Nanobody variants against a flavin reductase family protein

A loop tyrosine, set between an alanine and a serine, is the most distinctive residue of this site on the target, a flavin reductase family protein. The site also takes in an arginine-bearing loop, several strands and a basic N-terminal helix.

Target sequence: MSLDTRDFRRALGTFATGVTVVTSRGPGGEPLGVTANSFNSVSLDPPLVLFSLDRGAYSLKAFEAAGVFAINILSERQRHLSEGFARSRSDKWRNVAYEVWDTGAPILTDSLASFECLTHSTHDGGDHVIFVGRVQRLRYSEEGLPLLYFRGGYCALGQTE

Starting nanobody: QVQLQESGGGLVQAGDSLRLSCTTSGSDLSDYSMGWFRQAPGEEREFGASIGGNGYTKYADSVKGRFTISRDNAKNTVYLQMNSLKAEDTAVYYCAAAGEFSDLPFGEPDYWGQGTQVTVSS

Here is the predicted structure of the unmutated complex.
């Protein structure tokens, strides 16, 4: 007996997430980037984070070979970056502002937070590869609101009382 | 924008084979994960098969071993070879395209074709 994939996807979608663009550098120094919502913390000591990448992703081999990546948590004003980096080989980097720190991985300007990582390990995740990164440098904004993803759609942080 | 066009549907007998094609003239399909979904009358659209930009394929259990997805980037075309067809395979078949973000749990394909009818008589 197997799970209905639609039910599984719908159940997973009830867990609201932020949205990230995970960046790295290719063998020729070219920038790499992919939208992901699988970011999570792992450990404080050592400082570890993770994300997973679909085995069908065009950039998978380049991410594996790079040995570095950065996780850029998007603000609510950066939905366009999420949509642009959700594609494999479009002109993702046209008009994208970024800086480079120590690894060559792009650090997106005005992100809510960025974590520059050395790849600590990779793991088989079925139809995905899990990347664990050791954070060596970070930046975060003291202001701003996150871009959120819930039930297959973008949403905004609601008001609280 | 991506405009997807299916072809190759029709009426066939149980046990027969049929090959569906999906093309676009407006975009390079090699930039997308491509998939085939199907919808039987009165049911929700369900996943059949997908192929990533790097060639990685995935199949629903109900079609594994009988259906084969492939792509020909030179022709900007994605195929679904359907063998050993059963009456239960009767459905409208939709070609779909998605970026990398949409695959894990939650997103729908970004683009859909109009659909092509496949009818398998017993």
């Amino acid at each position: 007996m197997s799970l209905d994939t639609r039910d599984f996807r719908r159940a997973l979608g009830t867990f609201a997430t932020g949205v990230t663009v995970v960046t790295s550098r290719g063998p020729g120094g070219e920038p790499l980037g992919v939208t992901a919502n699988s970011f999570n913390s792992v450990s404080l000591d050592p400082p570890l984070v993770l994300f997973s990448l679909d085995r069908g992703a065009y950039s998978l081999k380049a991410f594996e070979a790079a040995g570095v990546f950065a996780i850029n948590i998007l603000s609510e004003r950066q939905r366009h970056l999420s949509e642009g980096f959700a594609r494999s080989r479009s002109d993702k980097w046209r008009n994208v502002a970024y800086e480079v720190w120590d690894t060559g991985a792009p650090i997106l300007t005005d992100s809510l937070a960025s974590f520059e990582c050395l790849t600590h390990s990779t793991h088989d995740g079925g139809d995905h590869v899990i990347f664990v990164g050791r954070v060596q440098r970070l930046r975060y904004s003291e202001e701003g609101l996150p871009l959120l993803y819930f039930r297959g759609g973008y949403c905004a942080l609601g008001q609280t009382e | 924008q991506v405009q997807l066009q299916e072809s190759g549907g029709g009426l066939v007998q149980a046990g027969d084979s049929l090959r569906l094609s999906c093309t676009t003239s407006g975009s390079d399909l090699s930039d997308y994960s491509m998939g085939w979904f199907r919808q039987a009358p009165g049911e929700e659209r369900e996943f059949g098969a997908s192929i990533g930009g790097n060639g990685y394929t995935k199949y629903a259990d109900s079609v594994k071993g009988r259906f084969t997805i492939s792509r020909d980037n030179a022709k900007n075309t994605v195929y679904l070879q359907m063998n050993s067809l059963k009456a239960e395979d009767t459905a409208v078949y939709y070609c779909a395209a998605a970026g990398e973000f949409s695959d894990l749990p939650f997103g729908e394909p970004d683009y859909w074709g109009q659909g092509t009818q496949v009818t398998v008589s017993s």

All structures and outcomes here are computed, not measured. Numbering runs sequentially along each chain and follows no antibody scheme. Mutations are always in the binder.

In the starting model, CDR1 lies against target R87 to R89, CDR2 meets target R55 to A57 and D127, and CDR3 reaches across the strands to target L12. Framework E44 pairs with target R6 and R10. Each variant is made from and compared with the working design, the best so far, which is initially the starting nanobody.

1. N54->Y replaces a CDR2 asparagine that hydrogen-bonds to the backbone of target R55 and A57 and rests against G56. The mutation is predicted to be strongly deleterious. No reliable pose emerges, possibly because a bulky ring cannot reproduce the small amide's fit to the target backbone.

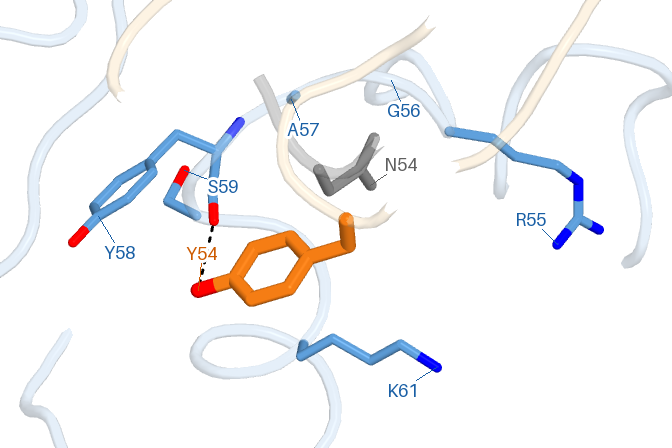
N54->Y beside target R55, G56 and A57, with the old side chain gray, the new one orange and target residues blue. Throughout, dashed lines are the polar contacts of just the one model drawn; the discussion ignores those that don't recur across predictions.

2. Y32->T + Y56->L + D103->E alters all three CDRs. Y32 contacts target R87, Y56 covers target R55, G56 and D127, and D103 grazes target H128. A strongly deleterious effect is predicted, and the binder cannot be placed with confidence. Losing two aromatic surfaces is a plausible cause, though no mutation is isolated.

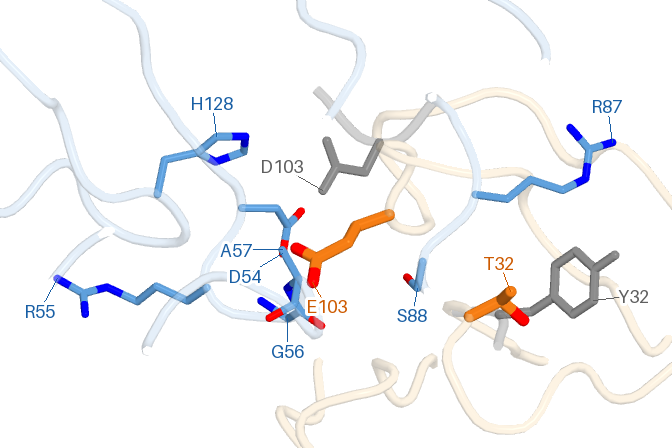
D103->E and Y32->T, laid onto the earlier pose, with target D54, R87, S88 and H128.

3. D31->L + E100->D + D110->N changes three acidic residues. D31 bonds to target S88 and pairs with R89, E100 hydrogen-bonds to target Y58, A86 and S88, and D110 brushes target R87. The variant is predicted to be deleterious. Its pose is uncertain, but the shorter aspartate may fall short of the glutamate's partners.

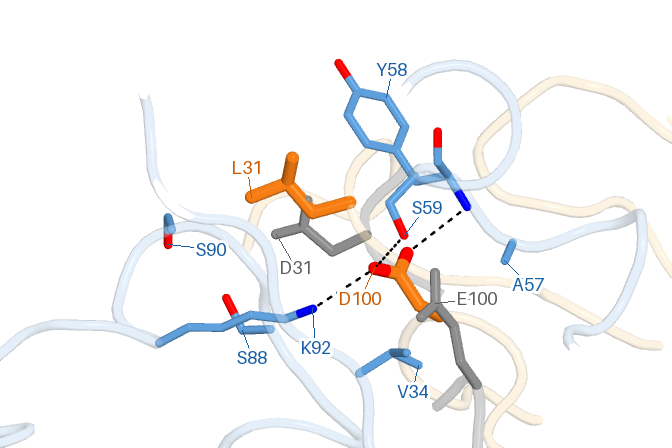
E100->D and D31->L with target Y58, S59, S88 and K92.

4. G53->D adds a side chain to a CDR2 glycine whose backbone bonds to that of target G56. This is predicted to be deleterious. The model gives no dependable pose, and a carboxylate may be hard to accommodate where the two backbones meet.

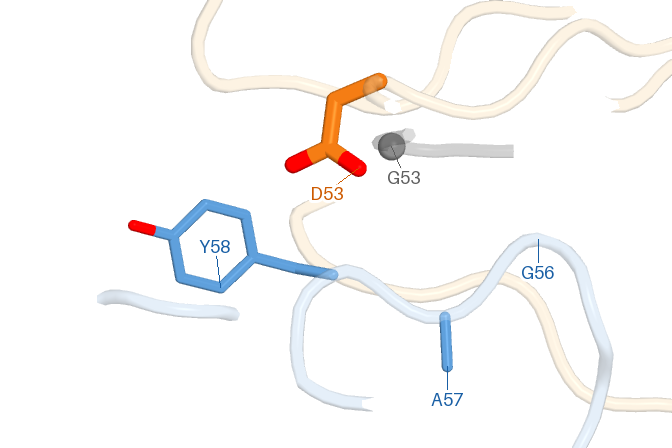
G53->D beside target G56, A57 and Y58.

5. D31->R reverses the charge of the CDR1 residue that bonds to target S88 and forms a salt bridge with R89. The mutation is predicted to be beneficial and enters the working design. R31 gives up those contacts to lie against target Y58. Binder Y32 and E100 gain contacts with target S88, while binder Y56 leaves target D127. An arginine can lie favorably along an aromatic ring, and this, with the resettling around S88, may outweigh the lost salt bridge.

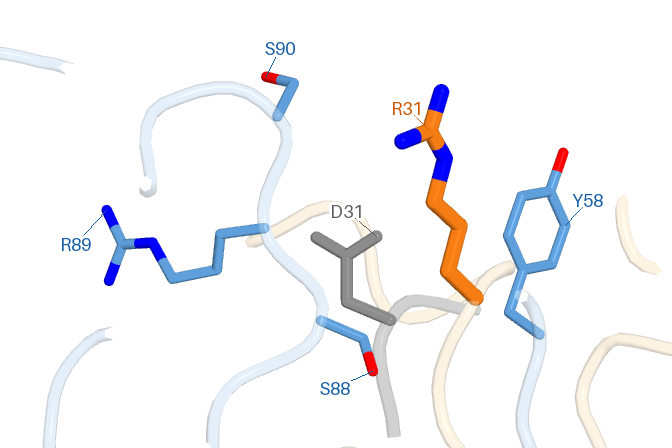
D31->R with target Y58, S88, R89 and S90.

6. R31->D + S102->G + E108->D replaces the arginine on target Y58, a serine skimming target D54 and H128, and a glutamate with no steady partner. The combination is predicted to be strongly deleterious. Yet D31 contacts target Y58 and S88, the G102 backbone bonds to target T35 and H128, and D108 pairs with target R9. These contacts do not explain the result, although undoing the arginine probably contributes.

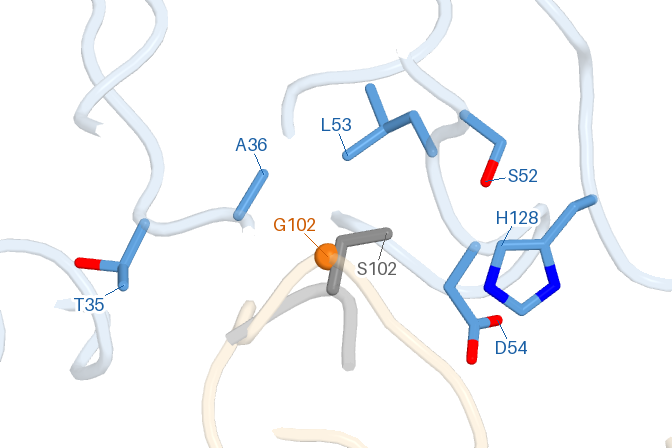
S102->G among target T35, A36, D54 and H128.

7. L29->F + R31->D + D103->S changes a leucine without steady target contact, the arginine on target Y58 and an aspartate just reaching target N37. The predicted effect is deleterious. F29 finds no partner, D31 meets target Y58 and S88, and S103 grazes target D54 and H128. Binder E100 loses contacts with target S88, as does binder Y56 with target G56, suggesting a looser fit beyond the mutated positions.

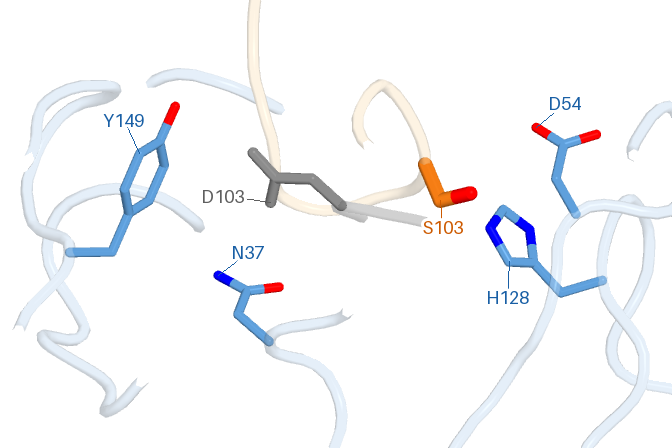
D103->S with target N37, D54, H128 and Y149.

8. N54->E + E100->F + G107->E replaces three hydrogen-bonding residues. N54 bonds to the backbone of target R55 and A57, and G107 to target R9. E100 now bonds to target Y58, S59 and S88 and pairs with K92. This variant is predicted to be strongly deleterious and has no credible pose. Phenylalanine cannot sustain the glutamate's polar network, but either new acid could also be responsible.

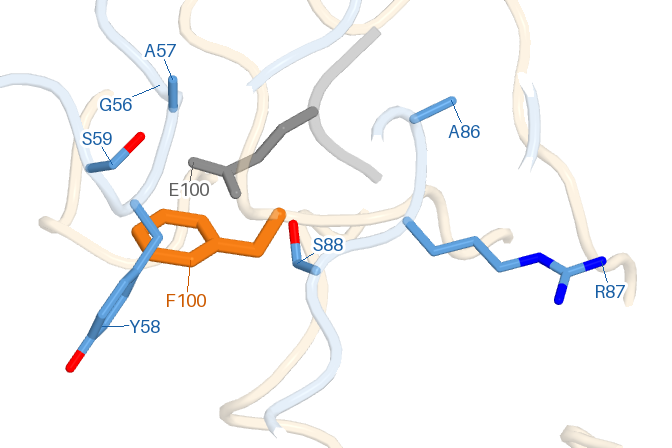
E100->F, overlaid on the earlier pose, with target Y58, S59, A86 and S88.

9. L104->N puts an amide in place of a CDR3 leucine resting on target H128. It is predicted to be roughly neutral and is not retained. N104 contacts and hydrogen-bonds to target Y149, and the binder's P105 backbone gains a bond to target R9, while its E100 backbone loses one to target S88. The gains and losses appear to cancel.

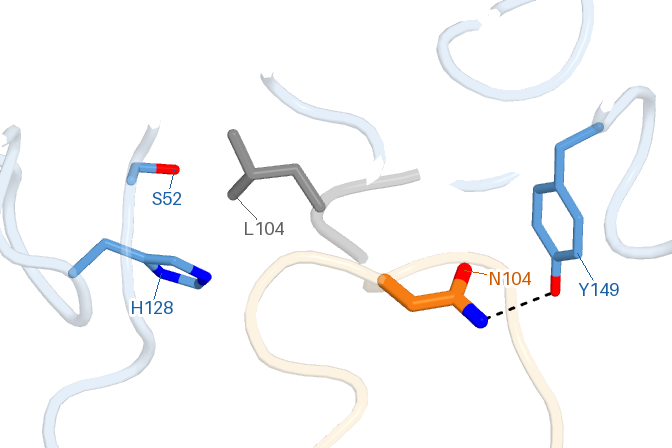
L104->N with target S52, H128 and Y149.

10. Y56->R + S102->F + L104->Y affects the tyrosine on target R55 and G56, the serine near target D54 and H128, and the leucine on H128. Together they are predicted to be strongly deleterious, leaving the pose unresolved. The new rings may crowd the strands, and R56 may be repelled by target R55.

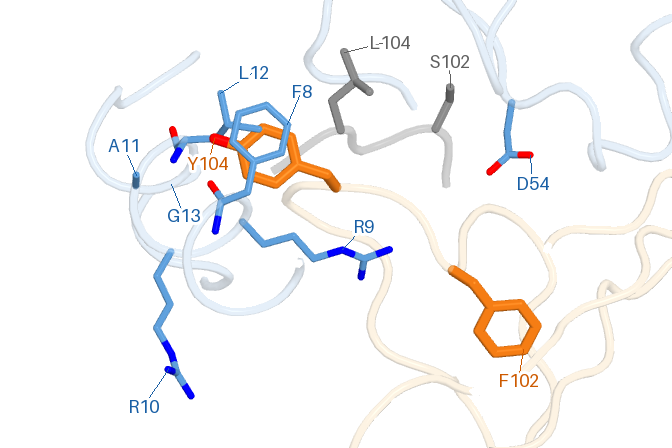
L104->Y and S102->F, laid onto the earlier pose, with target R9, L12, G13 and D54.

11. R31->K + G52->N + Y56->F changes the arginine on target Y58, a glycine brushing target G56, and the tyrosine on target R55 and G56. Although two substitutions are conservative, the set is predicted to be strongly deleterious. No trustworthy pose results. CDR2 may lack room for N52, but the lost guanidinium or hydroxyl could matter too.

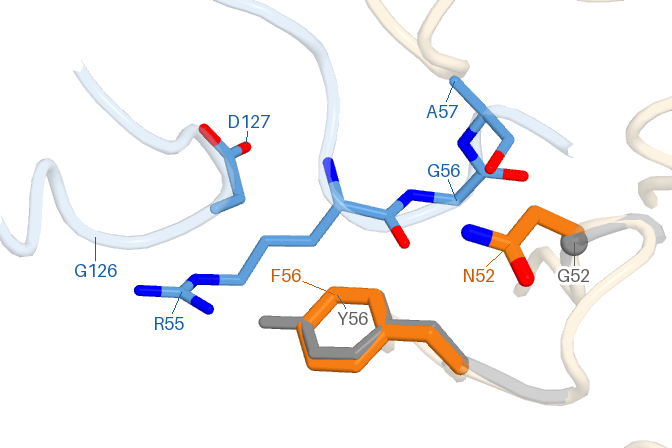
Y56->F and G52->N, overlaid on the earlier pose, with target R55, G56 and D127.

12. L29->D + R31->Y + L104->M replaces a leucine with no steady partner, the arginine on target Y58 and the leucine on target H128. The variant is predicted to be deleterious. Y31 contacts target Y58 and R89 and bonds to S88, D29 stays unengaged, and M104 only skims target N37. Binder Y32 also parts from target S88. Reduced packing may contribute, as may a charge at a position that often supports CDR1 from within.

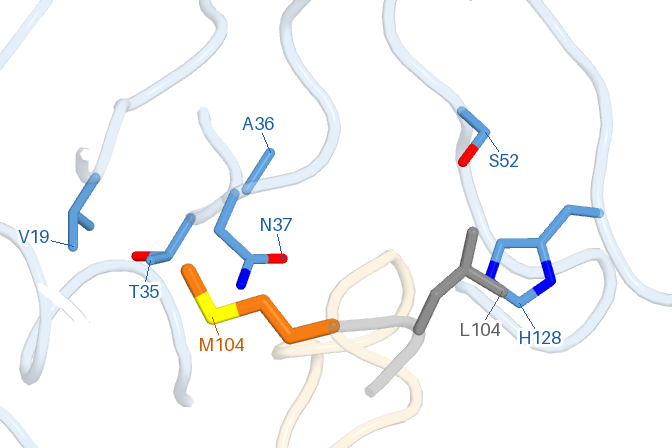
L104->M among target V19, T35, N37 and H128.

13. G53->A + L104->N + P105->N changes a glycine now only grazing target G56 and Y58, the leucine on target H128 and a proline on target L12. Predicted to be beneficial, this variant becomes the working design. A53 makes a backbone bond with target G56 and lies against Y58, while both asparagines touch the target only lightly. Binder R31 gains a bond to target S88 and binder Y56 regains target D127, though binder N54 loses its bond to target A57 and binder E100 its packing against S88. Since L104->N alone is about neutral, the gain probably involves A53 or N105. A methyl group may suit position 53 where a carboxylate does not.

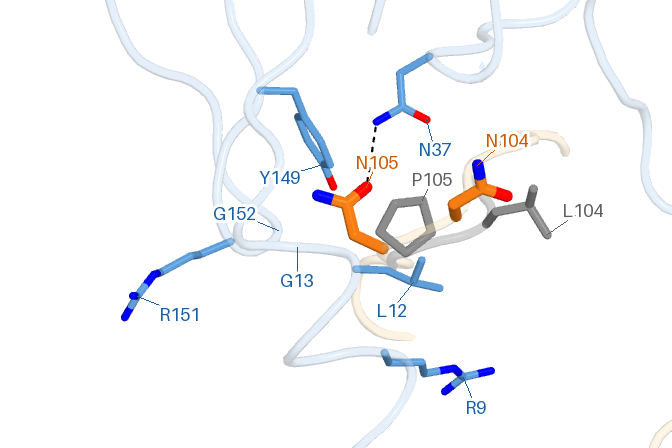
P105->N and L104->N with target R9, L12, N37 and Y149.

14. Y32->Q removes the CDR1 ring lying against target S88. A deleterious effect is predicted. Q32 scarcely reaches S88. Binder residues 102 to 104 gain hydrogen bonds, but E100 loses target V34 and F101 loses target T35 and Y149, so the ring may help to seat CDR3.

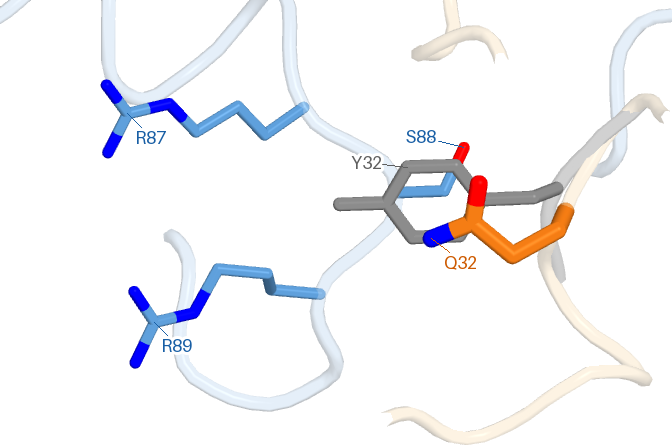
Y32->Q beside target R87, S88 and R89.

15. N54->E + Y56->H + F101->Y alters CDR2 and CDR3. N54 bonds to the backbone of target R55, Y56 covers target R55, G56 and D127, and F101 contacts target T35, A36, A86 and Y149. The combination is predicted to be strongly deleterious, with no reliable placement. The cause is not isolated, but the result resembles the earlier replacements of N54.

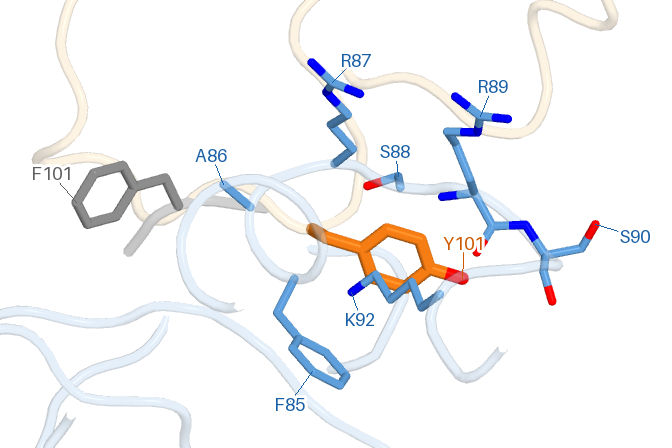
F101->Y, laid onto the earlier pose, with target F85, A86, R87 and S88.

16. S30->Y + D103->G + D110->E replaces a serine without steady contact, an aspartate against target N37 and another just reaching target R87. The set is predicted to be beneficial, and all three mutations join the working design. Y30 rests on target Y58, G103 grazes target N37, and E110 forms salt bridges with target R87 and R89. Binder D28 also engages target R89 and S90, while binder Y56 loses target G56 and F101 loses target T35 and Y149. Added aromatic contact and a longer acid are plausible causes, though their shares are unknown.

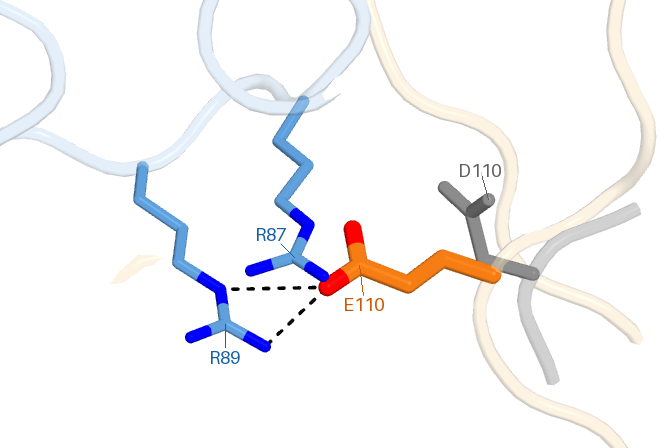
D110->E with target R87 and R89.

17. R31->N + N54->K + K58->Y replaces three polar residues. R31 now spans target Y58 and S88 to S90, N54 bonds to the backbone of target R55, and K58 pairs with target D54 and D127. The outcome is predicted to be strongly deleterious. The pose is undetermined, but losing both the amide and the salt bridges may unseat CDR2.

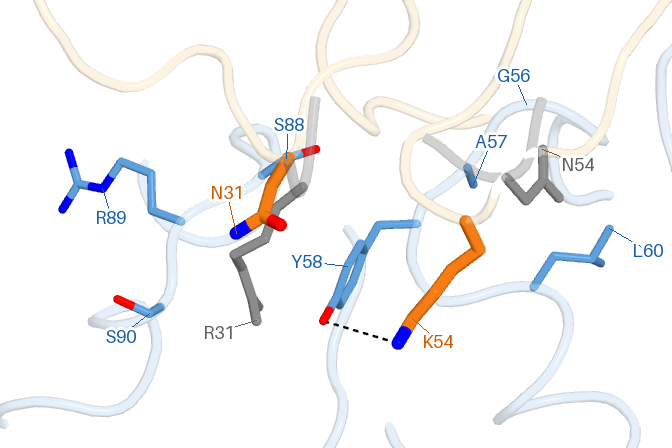
R31->N and N54->K with target G56, Y58, S88 and R89.

18. F101->H + S102->G + E108->D is confined to CDR3. F101 contacts target A86, and E108 has no steady partner. S102 now shares backbone bonds with target T35 and N37 and also bonds to S38 and S52. The variant is predicted to be about neutral and is not adopted. G102 keeps the backbone bonds, H101 and D108 make only glancing contacts, and binder E100 shifts toward target A57. The main chain may therefore matter most at position 102. The contrast with variant 6 could reflect R31->D there, or the different background.

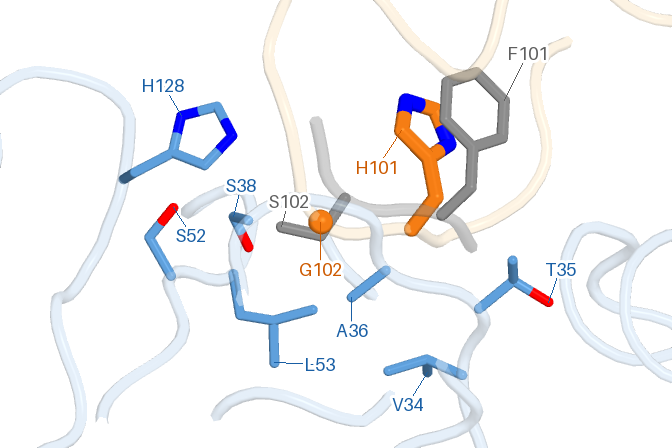
S102->G and F101->H among target T35, S38, S52 and L53.

The best design is variant 16, which carries S30->Y + D31->R + G53->A + D103->G + L104->N + P105->N + D110->E. It is predicted to be a large improvement on the start, and its interface is modelled with confidence.

Final sequence: QVQLQESGGGLVQAGDSLRLSCTTSGSDLYRYSMGWFRQAPGEEREFGASIGANGYTKYADSVKGRFTISRDNAKNTVYLQMNSLKAEDTAVYYCAAAGEFSGNNFGEPEYWGQGTQVTVSS

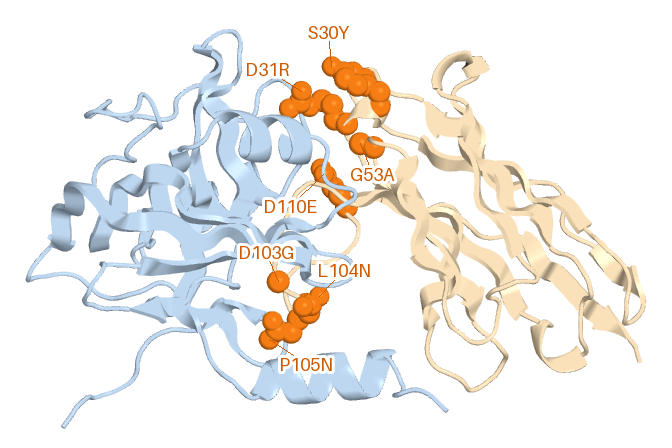
The whole final complex, with the target pale blue, the binder pale orange and side chains that differ from the start as orange spheres.

The predictions favor a binder that surrounds target Y58, here with Y30, R31, A53 and E100. Arginine at binder position 31 and tyrosine at 32, both touching target S88, have support from single mutations. In CDR2, the favored arrangement is a small, uncharged residue at 53 and asparagine at 54 against the target backbone, with Y56 and K58 facing target D127.

In CDR3, the models favor glutamate at 100 for target S59 and K92, and at 110 for target R87 and R89, although this evidence comes from combined mutations. Small or polar residues at 102 to 105 suit the stretch from the strands to the helix. Binder F106 contacts target V19, Y149 and Y154, and framework E44 pairs with target R10, but neither is varied.

The predictions disfavor replacing binder N54 or Y32, placing an acid at 53 and returning to aspartate at 31. Less certainly, they also disfavor changing binder Y56 or E100, or putting aromatic rings at 102 and 104.